Engineering a nanobody against a bacterial carboxypeptidase regulatory-like domain-containing protein

Target sequence: MNKLLFAVVFASFLASACSSGGPVNYPVAGEVILDGKPVGNKDDAVIRFETTDNKGNTSESFVVEGKYLVKLTEGNYKVSLTWSKKTGKILKTKIAGPGQESEEIIQMIPVKYGAQSTLKRDISAKNLRHDFDLKSK

Starting nanobody sequence: QVQLVESGGGLVQAGGSLRLSCVVSGSISGSSIMGWYRQAPGKQRELVAAITSGGNEKYVDSVKGRFTISKDNAKKTVYLQMNSLKPEDTADYFCNLKNLDGKLIRVWGQGTQVTVSS

Predicted complex (target, then binder):
């Protein structure tokens, strides 16, 4: 019995290098999981890619149900995440102006993947899928 | 302090357009998410559109292709261009800021009413 192999032909995302005269942007996608759960719902989670050189380009994408898609040039990037959840507490603080309502939120992402992130990724045309399996410890 | 002031709501015929503005006064530091939410009578407040500090946009499916979120950093203003309005778009529209760095807080504006008549 011969197995029938279905080749899934993905449309090439190799951008035409000459259309704008600048560096080629590649569609980089992946999944973000924290403690086995997909990160983000609607507008509460963001993944940020920042080049590690002093010429510092930054690109961001919402993370929704653990998935993101961002356009990046090739290079080495620091990656950081935010995932904000409300605590249910309504605040009347000096941060919000008079008569305006504010809500307390907390950061679900451990600082080692957020404000103090050490995550690094190399982006190349041959390596456009980048997943993040994160642990809070 | 951060204060959000919405404007641009009103009564419009179905198929018409409105542009909502949200002026931010005070300091915005670091990364933030700005957004528009809406609340129809008897319903929960729902996301309409959001924009990151880097300009990445997100829309709820029911408004894709009709609504556009944008910002003008020099004017500290976030816009919602609403085209091809439908009666089901009738709601109070609220501007929203989430601060991603420093003090972790979400701030709401006072809202602006949009009414779409058939």
């Amino acid at each position: 019995m011969n197995k029938l192999l279905f080749a899934v032909v993905f449309a090439s995302f190799l951008a035409s290098a000459c259309s704008s005269g600048g560096p080629v942007n590649y569609p980089v996608a992946g999944e973000v999981i924290l403690d086995g759960k997909p990160v983000g719902n609607k507008d509460d989670a963001v993944i940020r890619f920042e080049t590690t050189d002093n010429k510092g380009n930054t690109s961001e994408s919402f993370v929704v149900e653990g998935k993101y898609l961002v356009k990046l040039t090739e290079g080495n990037y620091k990656v950081s995440l935010t995932w904000s959840k409300k605590t249910g507490k309504i605040l009347k603080t000096k941060i919000a102006g008079p008569g305006q309502e504010s809500e307390e939120i907390i950061q679900m992402i451990p600082v080692k993947y957020g404000a103090q992130s050490t995550l690094k990724r190399d982006i190349s045309a041959k390596n456009l899928r980048h997943d993040f399996d994160l642990k809070s410890k | 302090q951060v204060q959000l002031v919405e404007s641009g709501g009103g009564l419009v015929q179905a198929g018409g357009s409105l542009r909502l503005s949200c002026v931010v006064s005070g300091s915005i530091s670091g990364s933030s998410i700005m957004g528009w939410y809406r609340q129809a009578p008897g319903k929960q407040r729902e996301l309409v559109a959001a924009i990151t500090s880097g300009g990445n946009e997100k829309y709820v499916d029911s408004v894709k292709g009709r609504f556009t979120i944008s910002k003008d950093n020099a004017k500290k203003t976030v816009y919602l261009q609403m085209n091809s309005l439908k009666p089901e778009d009738t709601a109070d529209y609220f501007c929203n800021l989430k601060n991603l760095d420093g003090k972790l807080i979400r701030v709401w504006g006072q809202g602006t009413q949009v009414t779409v008549s058939s």

The target was a bacterial carboxypeptidase regulatory-like domain-containing protein. Residues are numbered sequentially along each chain, not by an antibody scheme. All structures and binding outcomes described here were computed, not measured.

The site had two parts. The binder's CDR1 and CDR2 loops and nearby framework covered target Val46 and Phe62, a hydrophobic patch accompanied by the charged Lys42, Asp43, Arg48 and Glu60. CDR3 and the adjoining Trp108 paired backbone to backbone with the target strand from Glu101 to Ile105, while the binder's N-terminus met the target loop around Ile95. Each variant was made from, and compared with, the best design so far, called the reference.

1. Leu104Ile appeared in the prediction to impair binding. In CDR3, Leu104 had rested against target Ile105, Ile106 and Gln107 and formed a backbone hydrogen bond with Ile105. Isoleucine only grazed target Ile105, suggesting that equal hydrophobicity was not enough without a close fit to that residue. The starting design remained the reference.

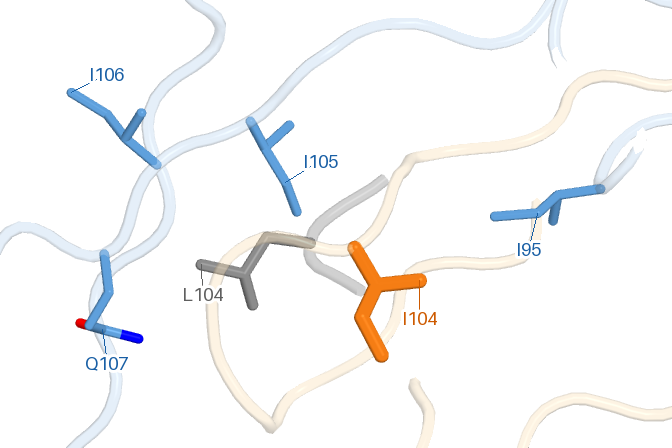
Leu104Ile is shown with the old side chain in gray, the new one in orange, and target Ile95, Ile105, Ile106 and Gln107 in blue. Throughout, dashed lines are the polar contacts of just the one model drawn; the text counts only contacts that most of the models share.

2. Once Ile51Tyr/Arg106Asn was made, the modelled interaction was severely undermined. Position 51 in CDR2 hardly met the target before or after. In CDR3, Asn106 still hydrogen-bonded to target Glu103 but lacked arginine's salt bridge and backbone pairing, and binder Leu104 also lost its pairing. A loosened strand may explain the loss, although neither edit was isolated.

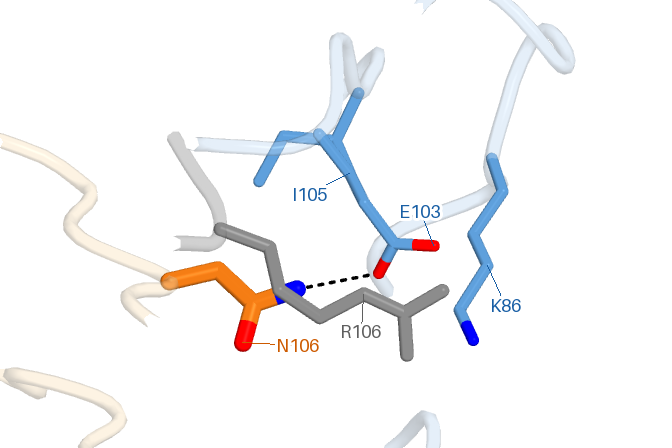
Arg106Asn is shown beside target Lys86, Glu103 and Ile105.

3. The Lys58Ile variant's predicted affinity increased. This CDR2 residue kept its contacts with target Lys42 and Phe62 and gave up Val64. Isoleucine probably suited the aromatic ring while removing a positive charge from beside the target's lysine. The variant became the reference.

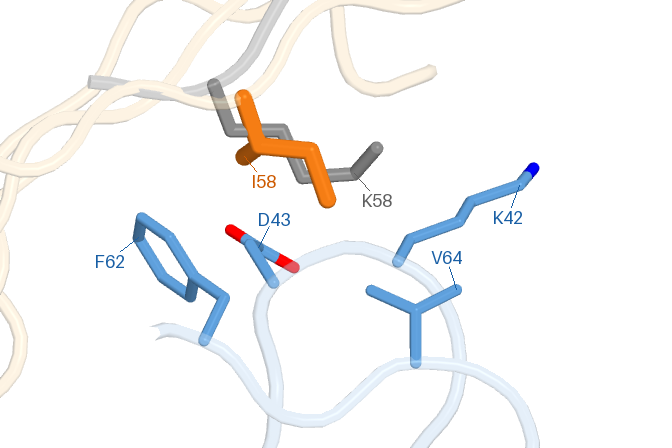
Lys58Ile is shown among target Lys42, Asp43, Phe62 and Val64.

4. Ser31Arg/Thr52Ser/Glu57Thr/Arg106Ser was predicted to strengthen binding. In CDR1, Arg31 traded serine's hydrogen bond to target Arg48 for one to Ser80, and lay against Arg48 despite their like charges. Binder Gly30 and Ser53 gained hydrogen bonds to that arginine. Ser52 retained target Glu60 and Phe62, Thr57 stayed peripheral, and Ser106 kept the backbone pairing with target Glu103 without the salt bridge. No edit could be credited alone, and all were carried forward.

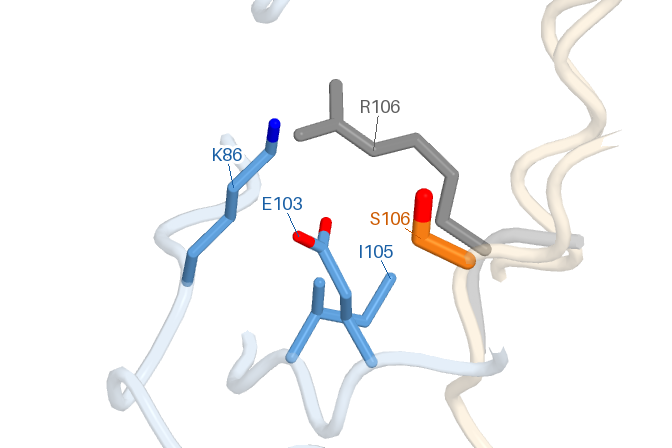
Arg106Ser is shown beside target Lys86, Glu103 and Ile105.

5. The Gly30Ala/Ile51Val/Gly54Lys/Ile105Trp variant's expected affinity sank below that of the reference. Ala30 lost the backbone hydrogen bond to target Arg48, Val51 remained marginal, and Lys54 added contact with target Thr58 and Glu60. In CDR3, the bulkier Trp105 left target Leu91 and Ser102 for Ile95. The losses may have outweighed the gains, and the edits were dropped.

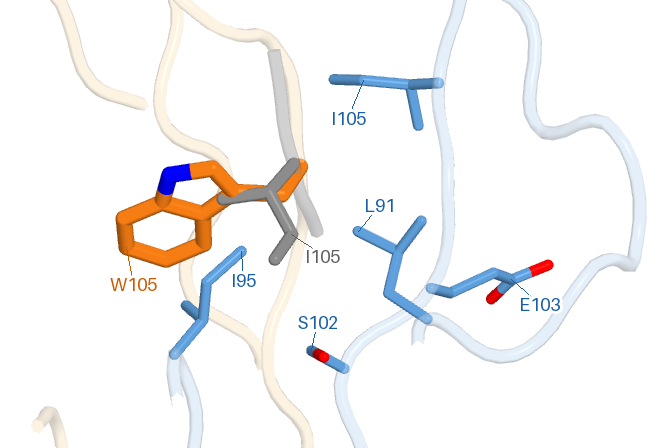
Ile105Trp is shown with target Leu91, Ile95 and Ser102.

6. Introducing Arg31Asn/Thr57Ile/Leu104Val/Ser106Lys sharply lowered the computed affinity. Asn31 hydrogen-bonded to target Arg48 instead of Ser80, and binder Gly30 lost its bond to Arg48. Val104 paired with target Ile105 but no longer reached Ile106 or Gln107, Lys106 added packing against target Glu103, and Ile57 stayed peripheral. The CDR1 rearrangement was one possible cause.

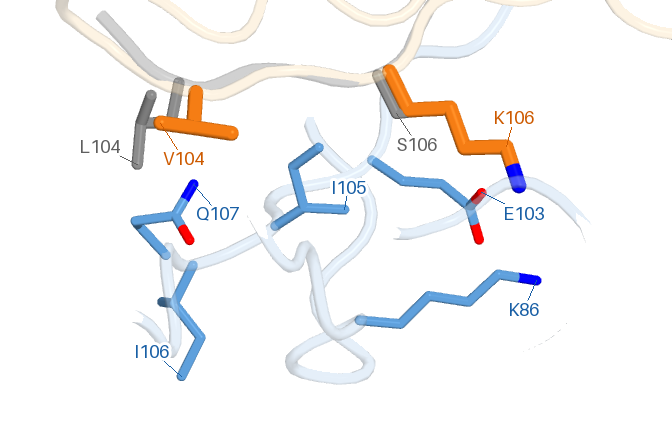
Ser106Lys and Leu104Val are shown with target Lys86, Glu103, Ile105, Ile106 and Gln107.

7. Ile33Leu/Gly55Pro/Thr57Ser/Ser106Phe appeared to impair modelled binding greatly. In CDR1, Leu33 kept target Val46 but lost Phe62. Pro55 and Ser57 made little contact, while Phe106 gained target Lys86 and Ile105. Hydrogen bonds from binder Gly30, Arg31 and Ser52 disappeared, perhaps because altered packing or the rigid proline shifted the loops.

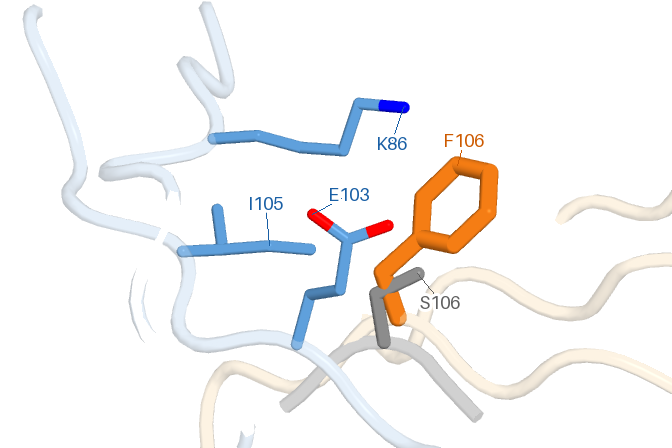
Ser106Phe is shown beside target Lys86, Glu103 and Ile105.

8. Once Gly54Phe was made, the predicted interaction remained about as strong as in the reference. This CDR2 position kept its backbone hydrogen bond to target Glu60, and the ring lay against Arg48, Thr58 and Glu60. Binder Arg31 gained a salt bridge to target Glu50, but Ser53 lost its bond to target Arg48. These changes possibly cancelled, and glycine was retained.

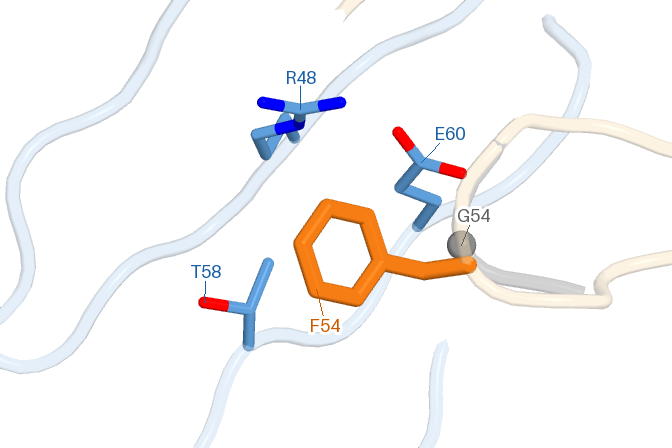
Gly54Phe is shown with target Arg48, Thr58 and Glu60.

9. The Arg31Lys/Gly54Glu variant's computed affinity decreased steeply. Lys31 kept a positive charge near target Arg48 without arginine's hydrogen bond to Ser80, while Glu54 brought a negative charge beside target Glu60. Binder Gly30 and Asn56 also lost hydrogen bonds. Uncompensated repulsion at either edited position could have contributed.

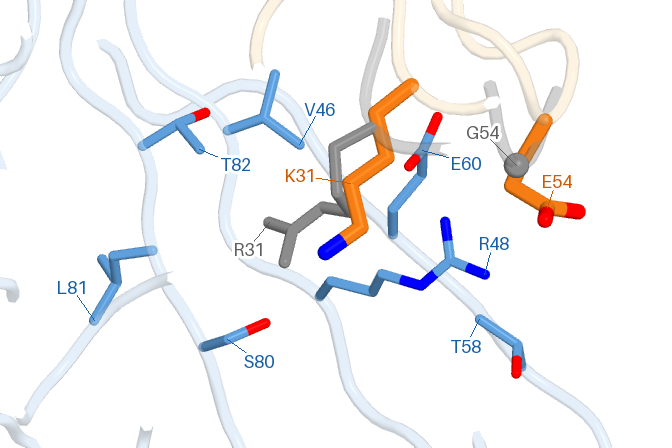
Arg31Lys and Gly54Glu are shown with target Arg48, Thr58, Glu60 and Ser80.

10. Ser53Lys/Ser106Lys was predicted to weaken binding greatly. In CDR2, the small Ser53 had hydrogen-bonded to target Arg48 and Glu60, whereas lysine merely brushed Glu60. Lys106 preserved the backbone pairing with target Glu103. The contacts therefore pointed toward position 53, though the edits were not separated.

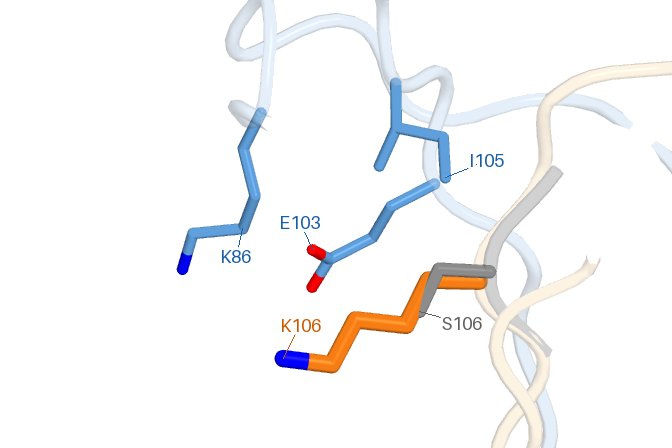
Ser106Lys is shown beside target Lys86, Glu103 and Ile105.

11. The Ser52Arg/Asn56Glu/Ser106Thr/Val107Leu variant's expected affinity sank far below that of the reference. In CDR2, Arg52 gained a salt bridge to target Glu60, which Glu56 no longer contacted. In CDR3, Thr106 and Leu107 both added packing. However, CDR1 lost hydrogen bonds to target Arg48 and Ser80, and binder Ile33 left target Val46. Fitting a long arginine in place of serine may have displaced that loop.

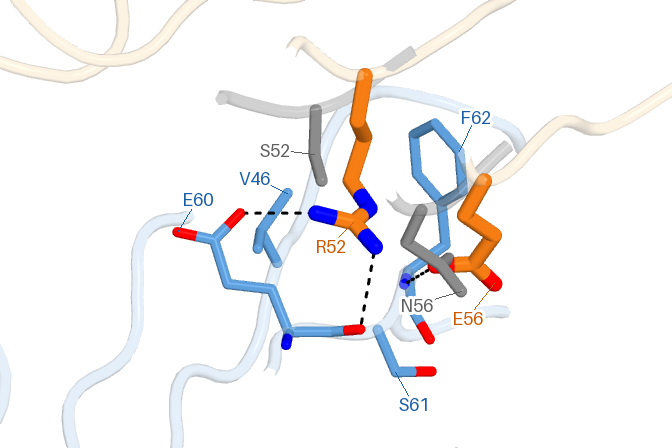
Ser52Arg and Asn56Glu are shown with target Val46, Glu60, Ser61 and Phe62.

12. Introducing Gly30Ser kept the predicted affinity about level. Serine preserved the hydrogen bond to target Arg48, and binder Arg31 gained contact with target Thr82. Because the bond came from the backbone, the small polar side chain presumably added little. The edit was not kept.

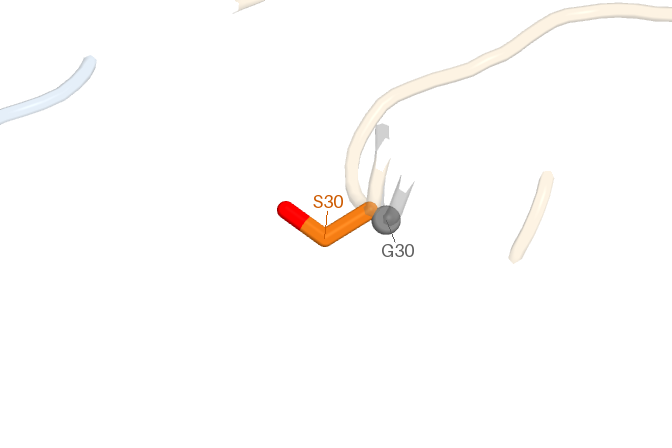
Gly30Ser is shown with no target residue near enough to be drawn.

13. Gly30Arg/Ile33Leu/Ser52Asp/Asn56Asp appeared to impair predicted binding severely. The variant could not be placed reliably on the target, so its contacts were unknown. Judging from the reference, both aspartates would have approached target Glu60 and Arg30 would have approached target Arg48, making charge repulsion a plausible cause.

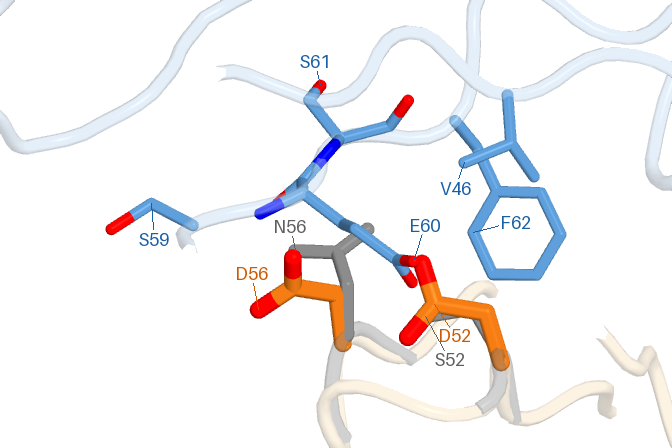
Asn56Asp and Ser52Asp are shown with target Val46, Glu60, Ser61 and Phe62, with the variant superimposed on the reference's pose.

14. Once Arg31Tyr/Leu100Tyr was made, the computed interaction was greatly undermined. Tyr31 contacted target Val46, Arg48 and Glu60, hydrogen-bonding to Glu60 rather than Ser80. In CDR3, Tyr100 met target Thr82 as leucine had. Binder Gly30 and Ser53 lost their bonds to target Arg48, suggesting that added aromatic surface did not replace this polar network.

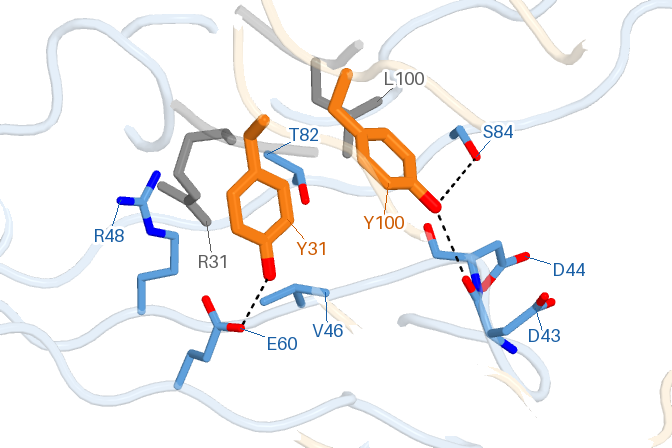
Arg31Tyr and Leu100Tyr are shown with target Val46, Arg48, Glu60 and Thr82.

15. The Ile51Arg/Ile105Val variant's modelled affinity decreased. Arg51, like isoleucine, only skimmed target Phe62, while the shorter Val105 exchanged target Leu91 and Ser102 for Ile95. Binder Gly30 and Ser53 again lost their bonds to target Arg48. Either the CDR3 repacking or an indirect effect of Arg51 could have been responsible.

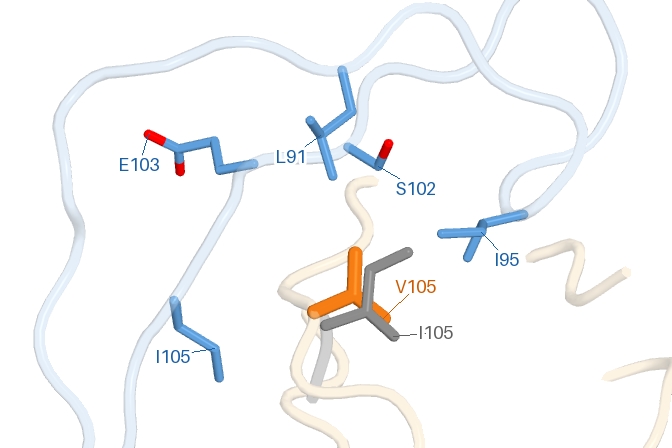
Ile105Val is shown with target Leu91, Ile95 and Ser102.

16. Gly30Glu/Asn56Gly was predicted to strengthen binding. Glu30 replaced the backbone hydrogen bond to target Arg48 with a salt bridge. Gly56 gave up asparagine's packing along target Glu60 to Phe62 and its hydrogen bond to the Phe62 backbone. The new charge pair may have outweighed these losses, although glycine's flexibility could also have helped. Both edits entered the reference.

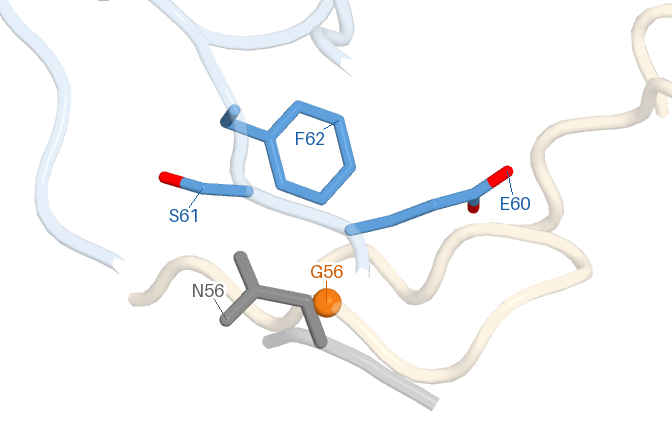
Asn56Gly is shown beside target Glu60, Ser61 and Phe62.

17. The Leu104Val variant's expected affinity stayed roughly level with that of the reference. Valine lost target Ile106 and Gln107 but, unlike isoleucine earlier, remained seated against target Ile105. Binder Lys98 also reached that residue, and Val2 gained backbone bonds to target Ile95 and Gly97. These contacts apparently sufficed in this background, but leucine was retained.

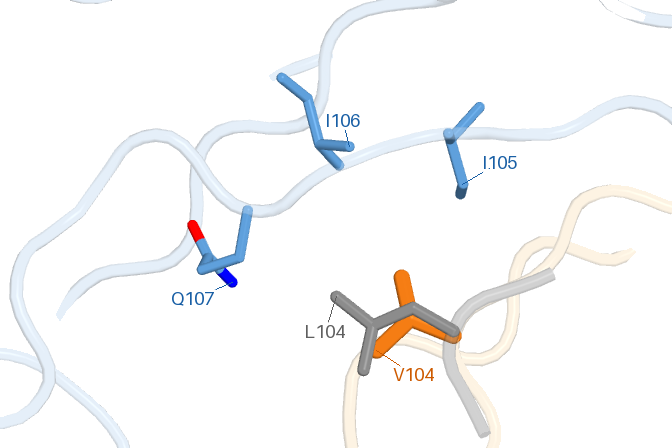
Leu104Val is shown beside target Ile105, Ile106 and Gln107.

18. Introducing Ile51Phe/Ser53Thr/Gly56Leu/Thr57Met greatly lowered the predicted affinity. Thr53 made a backbone hydrogen bond to target Glu60 in place of serine's bond to Arg48, and Leu56 met target Ser61. Phe51 and Met57 remained at the fringe of target Phe62. The lost Arg48 bond or crowding within CDR2 may have contributed, and the reference stood.

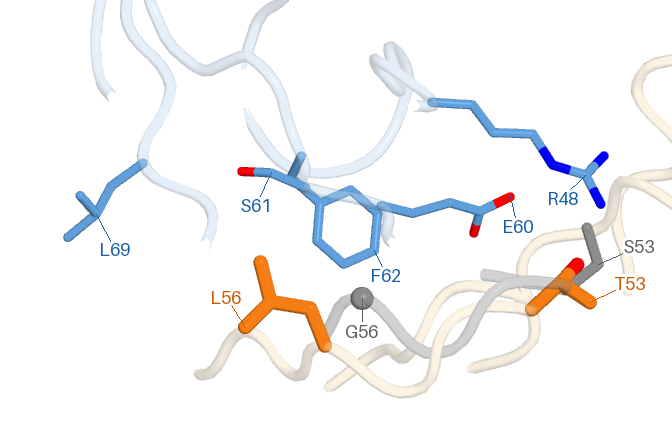
Gly56Leu and Ser53Thr are shown with target Arg48, Glu60, Ser61 and Phe62.

The best design was variant 16, which carried Gly30Glu/Ser31Arg/Thr52Ser/Asn56Gly/Glu57Thr/Lys58Ile/Arg106Ser. It was predicted to bind far better than the starting nanobody, and its interface was modelled with confidence.

Final sequence: QVQLVESGGGLVQAGGSLRLSCVVSGSISERSIMGWYRQAPGKQRELVAAISSGGGTIYVDSVKGRFTISKDNAKKTVYLQMNSLKPEDTADYFCNLKNLDGKLISVWGQGTQVTVSS

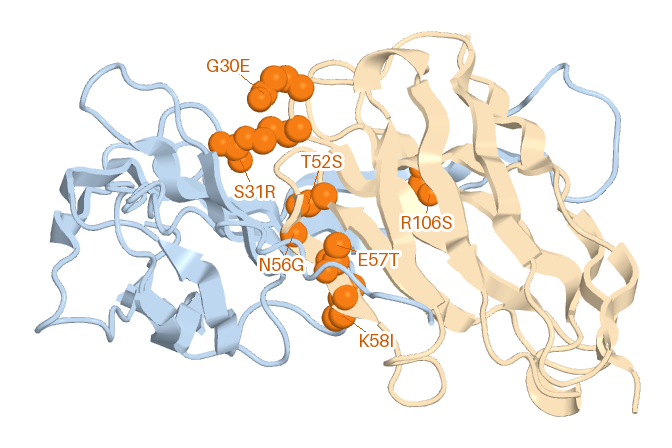
The final complex is shown with the target in pale blue, the binder in pale orange, and side chains that differ from the start as orange spheres.

For this target, the predictions favored a polar network around its Arg48 and Glu60. The binder supplied an acidic residue at position 30, an arginine at 31 that reached target Ser80, and small serines at 52 and 53. Around target Phe62, they favored aliphatic side chains, namely binder Ile33 and Ile58. Only Lys58Ile improved predicted binding on its own; the other gains came in combinations.

Along the target strand, the favored binder kept backbone pairing through Ser106 and Trp108, with no need for a salt bridge at 106. Leucine or valine at binder position 104 covered target Ile105, and the binder's own Ile105 fitted against target Leu91 and Ser102. The predictions disfavored isoleucine at 104, along with combinations that placed acids near target Glu60, put long basic side chains at binder positions 52 or 53, or resized 105. Added bulk did not rescue variants that disturbed the hydrogen bonds around target Arg48.